# Fitting a nanobody to a bacterial SMI1/KNR4 family protein

How do you cover an oily patch of protein when charges of both signs lie right beside it? Burying nonpolar side chains is generally favorable, but stripping water from a charged group has a cost. That is the problem posed by our target, a bacterial SMI1/KNR4 family protein. Its site combines phenylalanines and an isoleucine on strands, acidic residues in loops, and arginines and a tyrosine on helices.

Here is the target sequence: MFKLRSISPNFFDKCIERKVEIKRFDKLPKLDNTYLLFLTKYQEIEVIPDIFLFGYETALNENKYLECNYAEISRYFWNIGRTGQGDEWFLSKIDNIIFYYDHDAGEYTRAGFKTLEINFSQFIQLALLCQDLEHLLDEGRGLADDIKNIFVNSVNSISCNLFNAYPFKYF

We begin with this nanobody of 117 residues: QVQLQESGGGLVQAGGSLRLSCKASGITVSGKSMTWYRQAPGKERELVALIFGDDFTLTVDSVKGRFTISRDNVQNTVYLEMNNLKPEDTAVYYCNAYDSDLNTRYWGQGTQVTVSS

This is the structural model for those sequences.
């Protein structure tokens, strides 16, 4: 229960390949190699409602908008996806760490960015744990305290304090 | 080899100020992701503030506008300016550097900050 899984094969087997792989990277900044593998070979995917990863064309369009309208933010961040409520996930161009932008802070300000202190592979591991929890909740049963503790411990085994850092609480 | 040395901790009354320093050797702080964490007794180590790139900084909500992270690239040192300190800020404060090429985090030994009421 709540087993930490490597993203190959546990994530990529869930992904649908692009019909035409992107072979030229000249429009892409230097980013996490695992993210770039996803972006160039696979279609967009909703891993869970709050973690939707853009495909290539959408990621380019969203980041072109960011570059044109918020150049200082675009210097440091690449928009990789969105939540179910329209907040956004970013990858740092500096150190490949995942950030969350909370639009309750207004349009792209530094105050609206929060970090999970994890890389893309760890972010996917977190998403898969959250997917497991959502499947249990869909069975219609409440969560016993021992189940909650196992989930929290599994999330925090990815990175210390990650359960608290993740903005969406199931309990 | 990489070493981070924190200094500037101590005992201070609530409402007071401290400036923590983290002098780095074996790694250049310029342009790197540099972070202050803290750990209160019985709690997990938590992020307080980070700086990366030339001038991007972030502080967590609990230190909203009270703490400021900065760096001096000439002295190869990162600072945490802490103002309006509260007893809840009592913790060991750690400097951290992340090397994305090696996927490795380097930690200092920490400096104690104690805020008395």
């Amino acid at each position: 229960m709540f087993k930490l899984r490597s993203i190959s094969p546990n994530f990529f087997d869930k992904c649908i390949e692009r019909k035409v792989e992107i072979k030229r990277f000249d429009k892409l900044p230097k980013l996490d190699n695992t993210y770039l593998l996803f972006l160039t070979k696979y279609q967009e995917i909703e891993v869970i409602p709050d973690i939707f990863l853009f495909g290539y064309e959408t990621a380019l369009n969203e980041n072109k908008y960011l570059e044109c309208n918020y150049a200082e933010i675009s210097r440091y961040f690449w928009n990789i996806g969105r939540t179910g409520q329209g907040d956004e996930w970013f990858l740092s161009k500096i150190d490949n760490i995942i950030f969350y932008y909370d639009h309750d802070a207004g349009e792209y300000t530094r105050a609206g960015f929060k970090t999970l202190e994890i890389n893309f592979s760890q972010f996917i591991q977190l998403a898969l744990l959250c997917q497991d929890l959502e499947h249990l909740l869909d069975e219609g049963r409440g969560l016993a305290d021992d189940i909650k503790n196992i989930f929290v411990n599994s999330v925090n085994s990815i990175s210390c304090n990650l359960f608290n850092a993740y903005p969406f609480k199931y309990f | 080899q990489v070493q981070l040395q924190e200094s500037g901790g101590g005992l201070v009354q609530a409402g007071g100020s401290l400036r923590l320093s983290c002098k780095a050797s074996g790694i250049t702080v310029s342009g790197k992701s540099m972070t202050w964490y803290r750990q209160a007794p019985g709690k997990e180590r938590e992020l307080v503030a980070l700086i990366f790139g030339d001038d991007f900084t972030l502080t967590v909500d609990s230190v909203k506008g009270r703490f400021t992270i900065s760096r001096d690239n000439v002295q190869n040192t990162v600072y945490l300016e802490m103002n309006n300190l509260k007893p809840e800020d009592t913790a060991v404060y750690y400097c951290n550097a992340y090397d994305s090429d090696l996927n490795t985090r380097y930690w200092g030994q920490g400096t104690q900050v104690t805020v008395s009421s």

Every structure and outcome you meet here comes from computation, and none from experiment. Residues are numbered sequentially along each chain, without an antibody numbering scheme, and CDR1 to CDR3 are the nanobody's variable loops. A script chooses the edits, and each variant is compared with the working design, meaning the best design so far.

1. We start in the binder's CDR3 with R105H. The arginine forms a salt bridge with target E117. With this edit included, the binder is predicted to underperform the working design. The variant cannot be placed reliably on the target, so we have no new contacts to read. Histidine is shorter and mostly neutral, and probably makes a poorer partner for the glutamate. We keep the arginine.

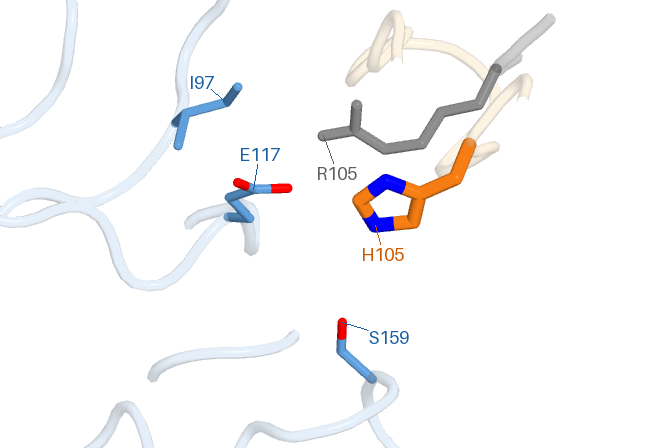
Binder edit R105H, with the old side chain in gray, the new one in orange, and target I97, E117 and S159 in blue. The close-ups each come from a single predicted structure, whose polar contacts are dashed; the description keeps to bonds found in a majority of the models.

2. Now to CDR2 and F56I, where the phenylalanine rests against target Y76, F77 and R110. This variant's predicted affinity sinks far below that of the working design. Its position on the target is uncertain, but a reasonable guess is that a short, branched side chain cannot replace a flat ring among aromatic and arginine neighbors. Phenylalanine stays.

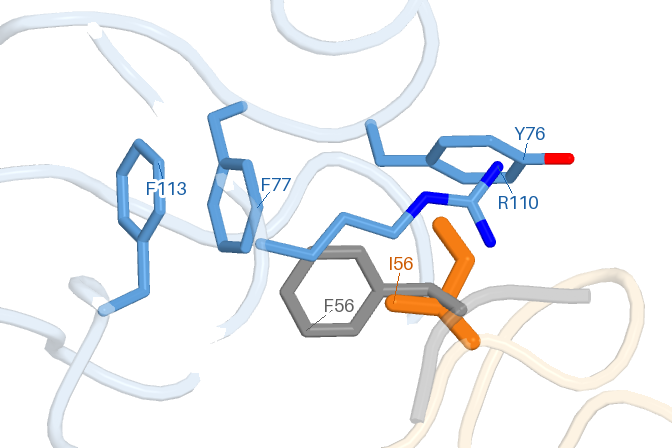
Binder edit F56I with target Y76, F77, R110 and F113.

3. R105G removes the binder side chain that pairs with target E117. When we assess this variant, its computed binding is far weaker than that of the working design, and no dependable arrangement of the complex emerges. Glycine gives up both charge and bulk and may loosen CDR3, which could explain why it fares worse than histidine. We drop the edit.

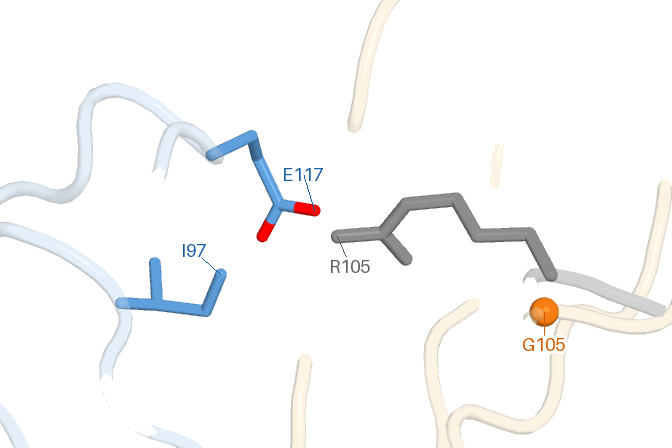
Binder edit R105G, with the variant laid onto the earlier design's pose, beside target I97 and E117.

4. F56Y adds a hydroxyl to the binder ring that lies against target Y76, F77 and R110. This variant is expected to leave the binder far less able to bind than the working design, and we set it aside. There is no trustworthy geometry to inspect. Keeping a ring is apparently insufficient, perhaps because the hydroxyl finds too little room or no polar partner.

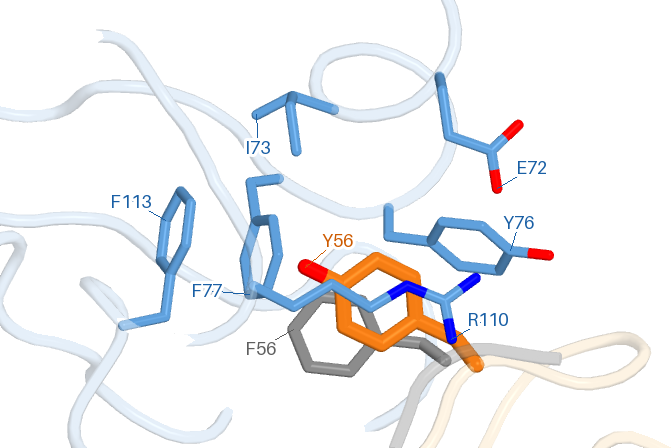
Binder edit F56Y with target E72, I73, Y76, F77, R110 and F113.

5. In CDR1, G31I replaces a glycine that only grazes target I94. As long as this edit is included, the binder is predicted to outbind the working design, so we carry it forward. The isoleucine itself makes no consistent target contact, but the binder shifts. Binder E44 meets target C160, binder F52 meets target D95, and binder D55 moves its salt bridge from target R110 to R75. Binder S33 loses its hydrogen bond to target D95, and binder Y98 leaves target I97. The benefit looks indirect, possibly arising from a change in loop shape.

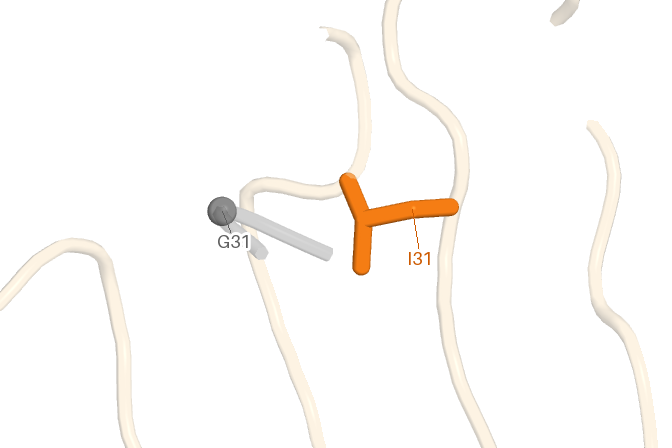
Binder edit G31I, with no target residue near enough to be drawn.

6. We try R105H on this new background, where the binder's arginine pairs with target D95. The variant's modelled affinity falls far below that of the working design. Histidine holds no lasting contact with the target. Although binder S33 regains its hydrogen bond, the contacts gained with G31I disappear. Again, the likely cost is losing a long cation beside the target's acids, and the arginine stays.

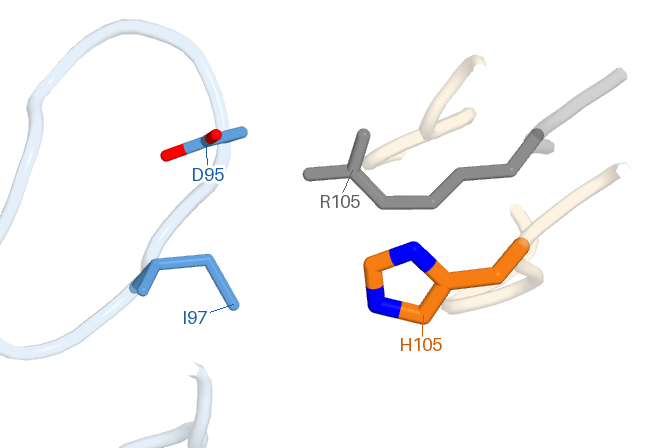
Binder edit R105H with target D95 and I97.

7. F52M changes a CDR2 ring that touches target Y76, F77, S92, I94, D95 and F99. Here the computed binding is stronger than that of the working design. Methionine keeps contact with target Y76, F77, I94 and F99, while binder S33 recovers its hydrogen bond to target D95 and binder D55 its salt bridge to target R110. A flexible nonpolar chain may fill this patch while letting its polar neighbors settle. The working design now carries G31I and F52M.

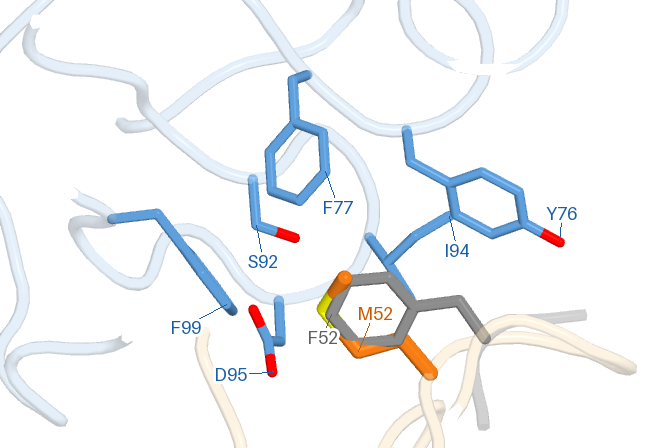
Binder edit F52M with target Y76, F77, S92, I94, D95 and F99.

8. Next door, G53N gives a side chain to a binder glycine that just brushes target I94. We expect this variant to bind far less well than the working design. Asparagine only skims target Y76 and I94, and binder D55 loses its salt bridge to target R110, though other contacts form elsewhere. Glycine may permit a backbone turn that this loop needs, so it remains.

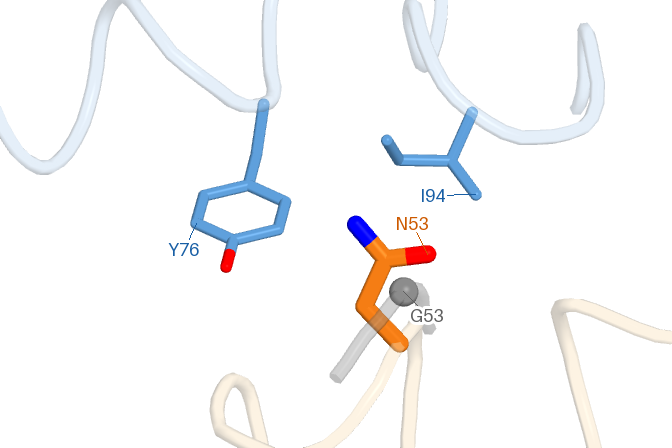
Binder edit G53N with target Y76 and I94.

9. F56I comes up again, now with methionine at binder position 52. The phenylalanine still lies against target Y76, F77 and R110. With isoleucine there, the binder is predicted to fall far short of the working design, and its placement is again unreliable. The preference for phenylalanine seems to survive the changes around it, and we discard the edit.

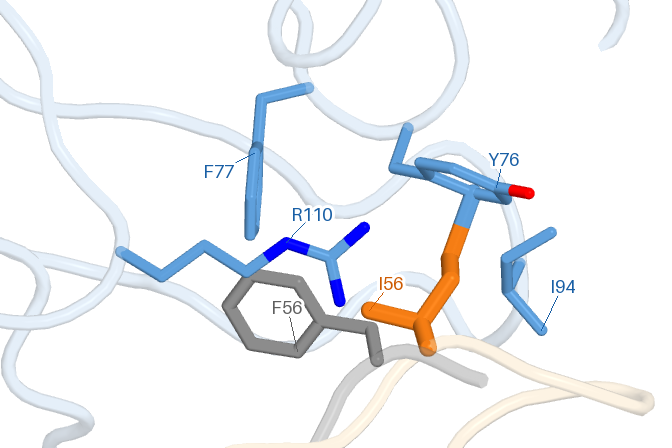
Binder edit F56I with target Y76, F77, I94 and R110.

10. In CDR3, Y98S shortens a tyrosine that leans on target D95. The variant's predicted affinity drops below that of the working design. Serine hardly reaches the aspartate, although binder S100 gains a backbone hydrogen bond with target N96, and binder R105 a salt bridge with target E117. These gains apparently cannot make up for the tyrosine's reach, and we keep Y98.

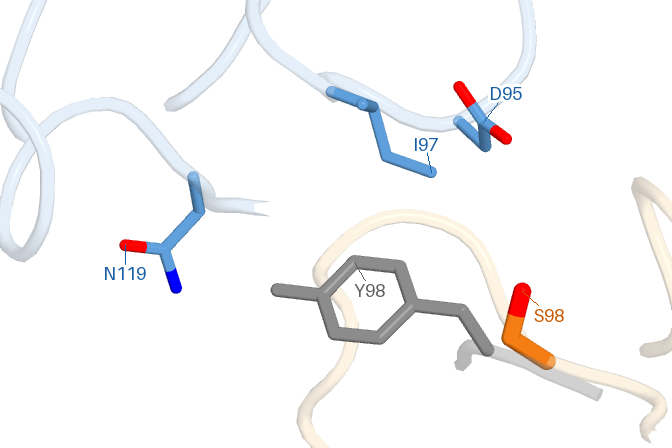
Binder edit Y98S with target D95, I97 and N119.

11. D55E lengthens an acid in CDR2. The aspartate forms salt bridges with target R75 and R110, a hydrogen bond to Y76 and a backbone hydrogen bond with R110. This variant's computed binding is on par with that of the working design. Glutamate retains only the backbone bond, while binder L50 gains contact with target F99. The contacts do not explain the tie, though negative charge near the arginines may be enough. We stay with aspartate.

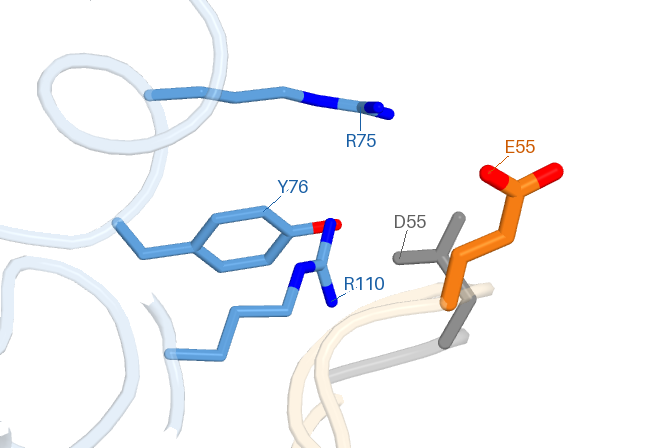
Binder edit D55E with target R75, Y76 and R110.

12. Back in CDR1, S33D replaces a serine that touches target D95 and hydrogen bonds to it. The edit is expected to leave the binder far less able to bind than the working design. We get no reliable picture of the complex, but placing one carboxylate beside another plausibly turns an attraction into a repulsion. The edit is dropped.

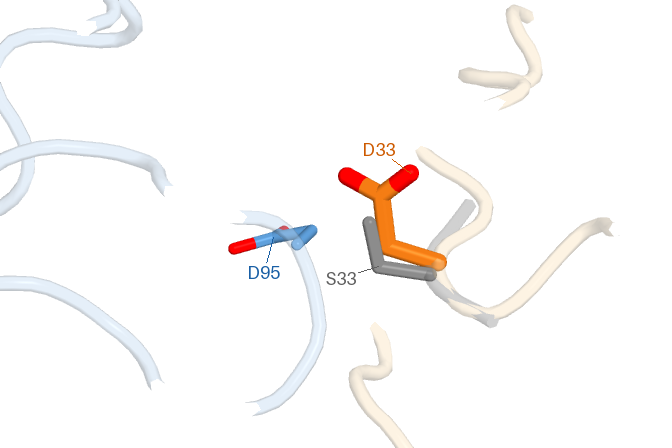
Binder edit S33D with target D95.

13. S33R changes that same binder serine, the hydrogen-bond partner of target D95. With this edit included, the binder is predicted to outbind the working design. Arginine forms salt bridges with target D95 and E117 and lies against D95, I97 and F99. Elsewhere, binder E44 meets target N161, binder L58 meets target F113, and binder D61 pairs with target K114. Arginine probably suits this spot because its tip complements the acids while its long stem covers nonpolar surface. S33R joins G31I and F52M in the working design.

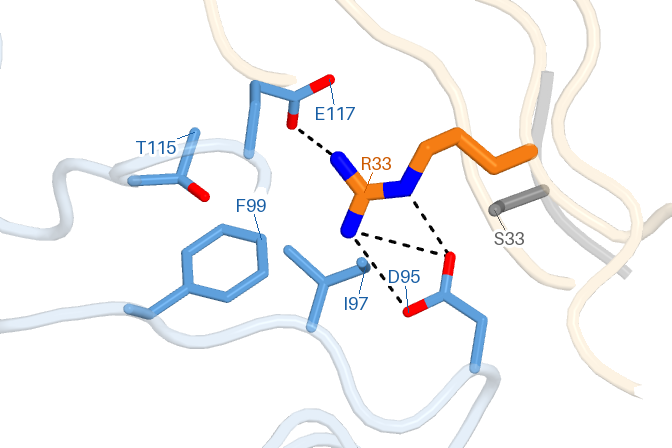
Binder edit S33R with target D95, I97, F99, T115 and E117.

14. Nearby in CDR1, T35R replaces a threonine in faint contact with target E117. This variant's modelled affinity sinks below that of the working design. The new arginine does bridge to target D95 and E117, but binder R33 loses its own salt bridge to target D95 and its contact with I97, while gaining a hydrogen bond to the backbone of target I94. The arginines seem to compete for the same acids. Threonine stays.

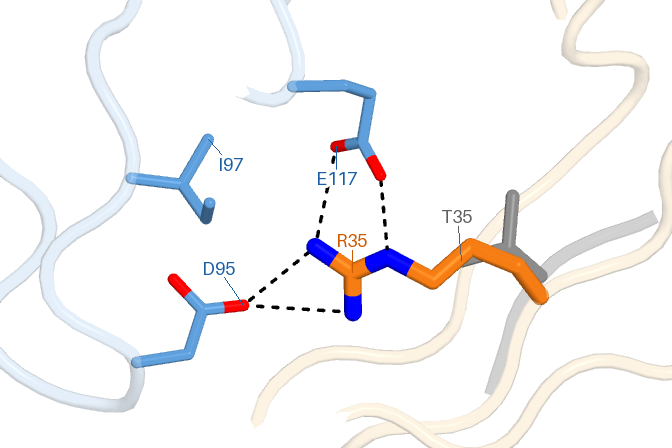
Binder edit T35R with target D95, I97 and E117.

15. L58I moves a methyl branch in a CDR2 leucine that sits against target F99 and F113. The binding computed for this variant is far weaker than that of the working design. Isoleucine makes only glancing contact with target F99, R110 and F113. Despite some new contacts elsewhere, binder M52 leaves target S92 and I94, and binder R33 leaves target I97. Branching closer to the backbone probably disturbs the fit across the patch, and we keep leucine.

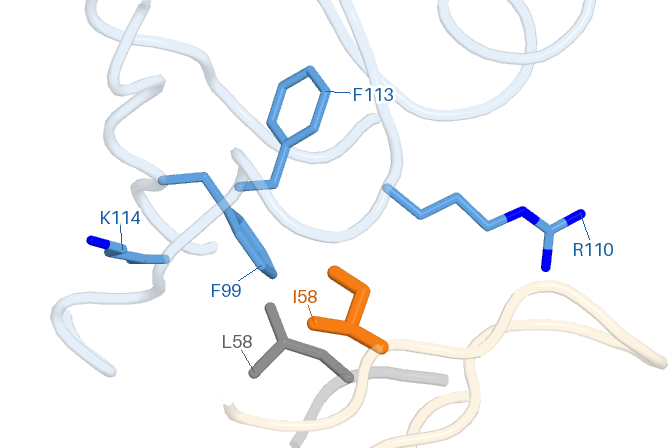
Binder edit L58I with target F99, R110, F113 and K114.

16. Also in CDR2, L50Y enlarges a leucine that scarcely reaches target F99, T115 and E117. We expect this variant to bind less well than the working design. Tyrosine does settle against target F99 and T115, but binder Y37 stops packing against target E117, binder E44 leaves target N161, and binder D55 loses its salt bridge to target R75. The extra bulk may buy local contact at the expense of the wider fit. Leucine remains.

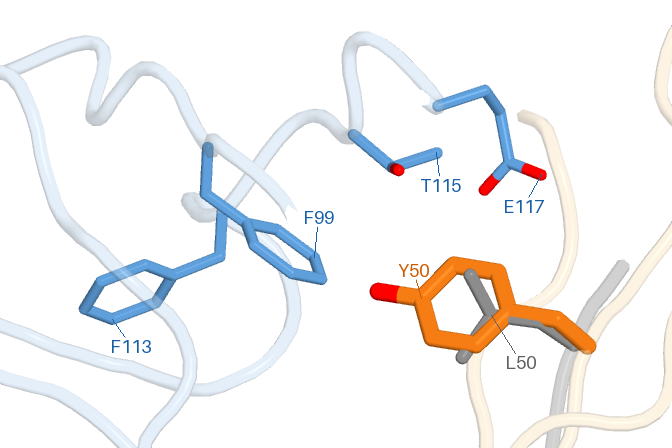
Binder edit L50Y with target F99, F113, T115 and E117.

17. D55R reverses the charge of the binder aspartate that pairs with target R75 and R110 and hydrogen bonds to target Y76. With this edit, the binder is predicted to underperform the working design. The new arginine sits close to those target arginines, and the likely repulsion seems to outweigh a new hydrogen bond from binder D54 to target Y76. Together with the level result for glutamate, this suggests that charge matters more here than length. We keep aspartate.

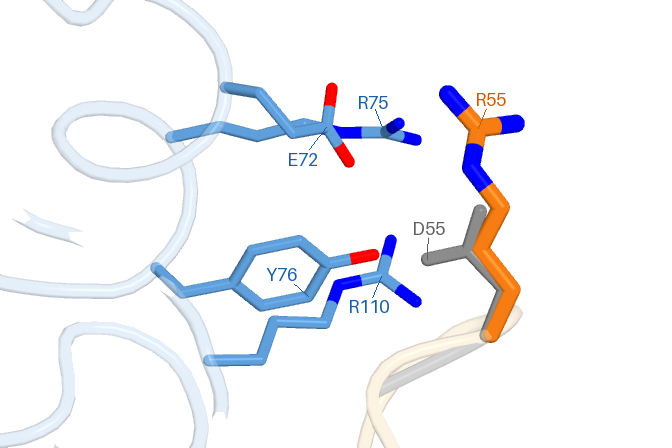
Binder edit D55R with target E72, R75, Y76 and R110.

18. Y98F removes the hydroxyl from the CDR3 tyrosine, which now rests on target D95 and I97. The variant's predicted affinity falls far below that of the working design. Phenylalanine touches the same residues, yet binder R33 loses its contact with target I97 and its salt bridge to target E117, and binder E44 leaves target N161. The hydroxyl may help organize its neighbors, though the direct contacts do not show how. We retain tyrosine.

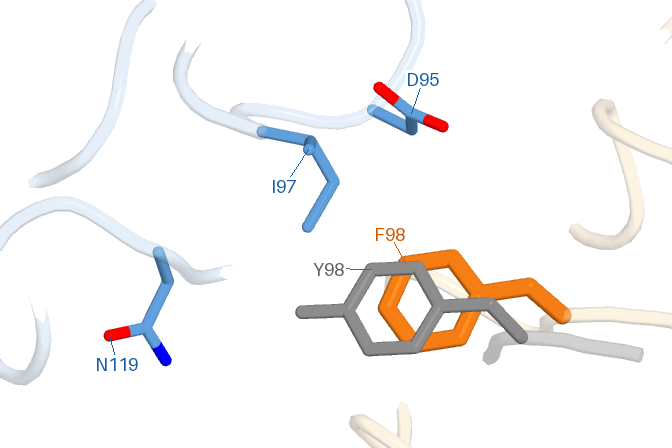
Binder edit Y98F with target D95, I97 and N119.

The best design overall therefore carries G31I, S33R and F52M. It is predicted to bind far better than the starting nanobody, and its interface is modelled with confidence.

Here is its sequence: QVQLQESGGGLVQAGGSLRLSCKASGITVSIKRMTWYRQAPGKERELVALIMGDDFTLTVDSVKGRFTISRDNVQNTVYLEMNNLKPEDTAVYYCNAYDSDLNTRYWGQGTQVTVSS

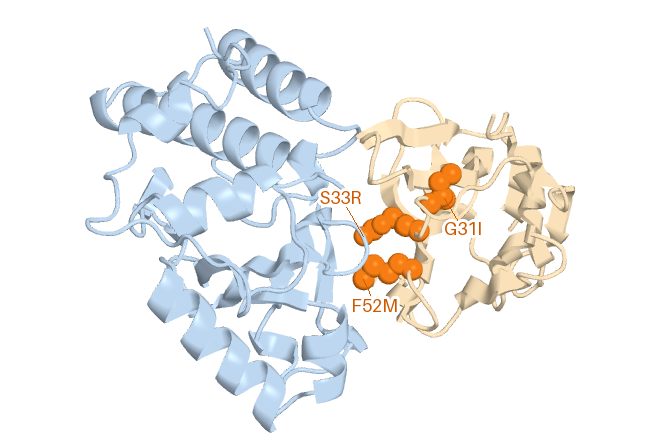
The whole final complex, with the target in pale blue, the binder in pale orange, and the side chains changed by G31I, S33R and F52M as orange spheres.

So what does this target want from a binder? Over the patch formed by target Y76, F77, I94, F99 and F113, the predictions favor nonpolar side chains of particular shapes in the binder's CDR2: flexible methionine at 52, phenylalanine at 56 and leucine at 58. They also favor glycine at binder position 53 and isoleucine at 31, probably for their effects on the loops.

Around that patch, the predictions favor complementary charge. Binder position 55 is best left acidic, facing target R75 and R110. Arginines at binder positions 33 and 105 serve the acidic region of target D95 and E117, with binder Y98 alongside, complete with ring and hydroxyl. The binder's framework contributes too, with Y37 and L47 against target E117 and D61 paired with target K114, although no variant tests those positions.

The predictions argue against putting like charges together, as with an acid at binder position 33 or an arginine at 55, and against crowding in another arginine at 35 or a tyrosine at 50. They also warn against assuming that a conservative edit is safe, since F56Y, L58I and Y98F each bring a large loss in predicted binding.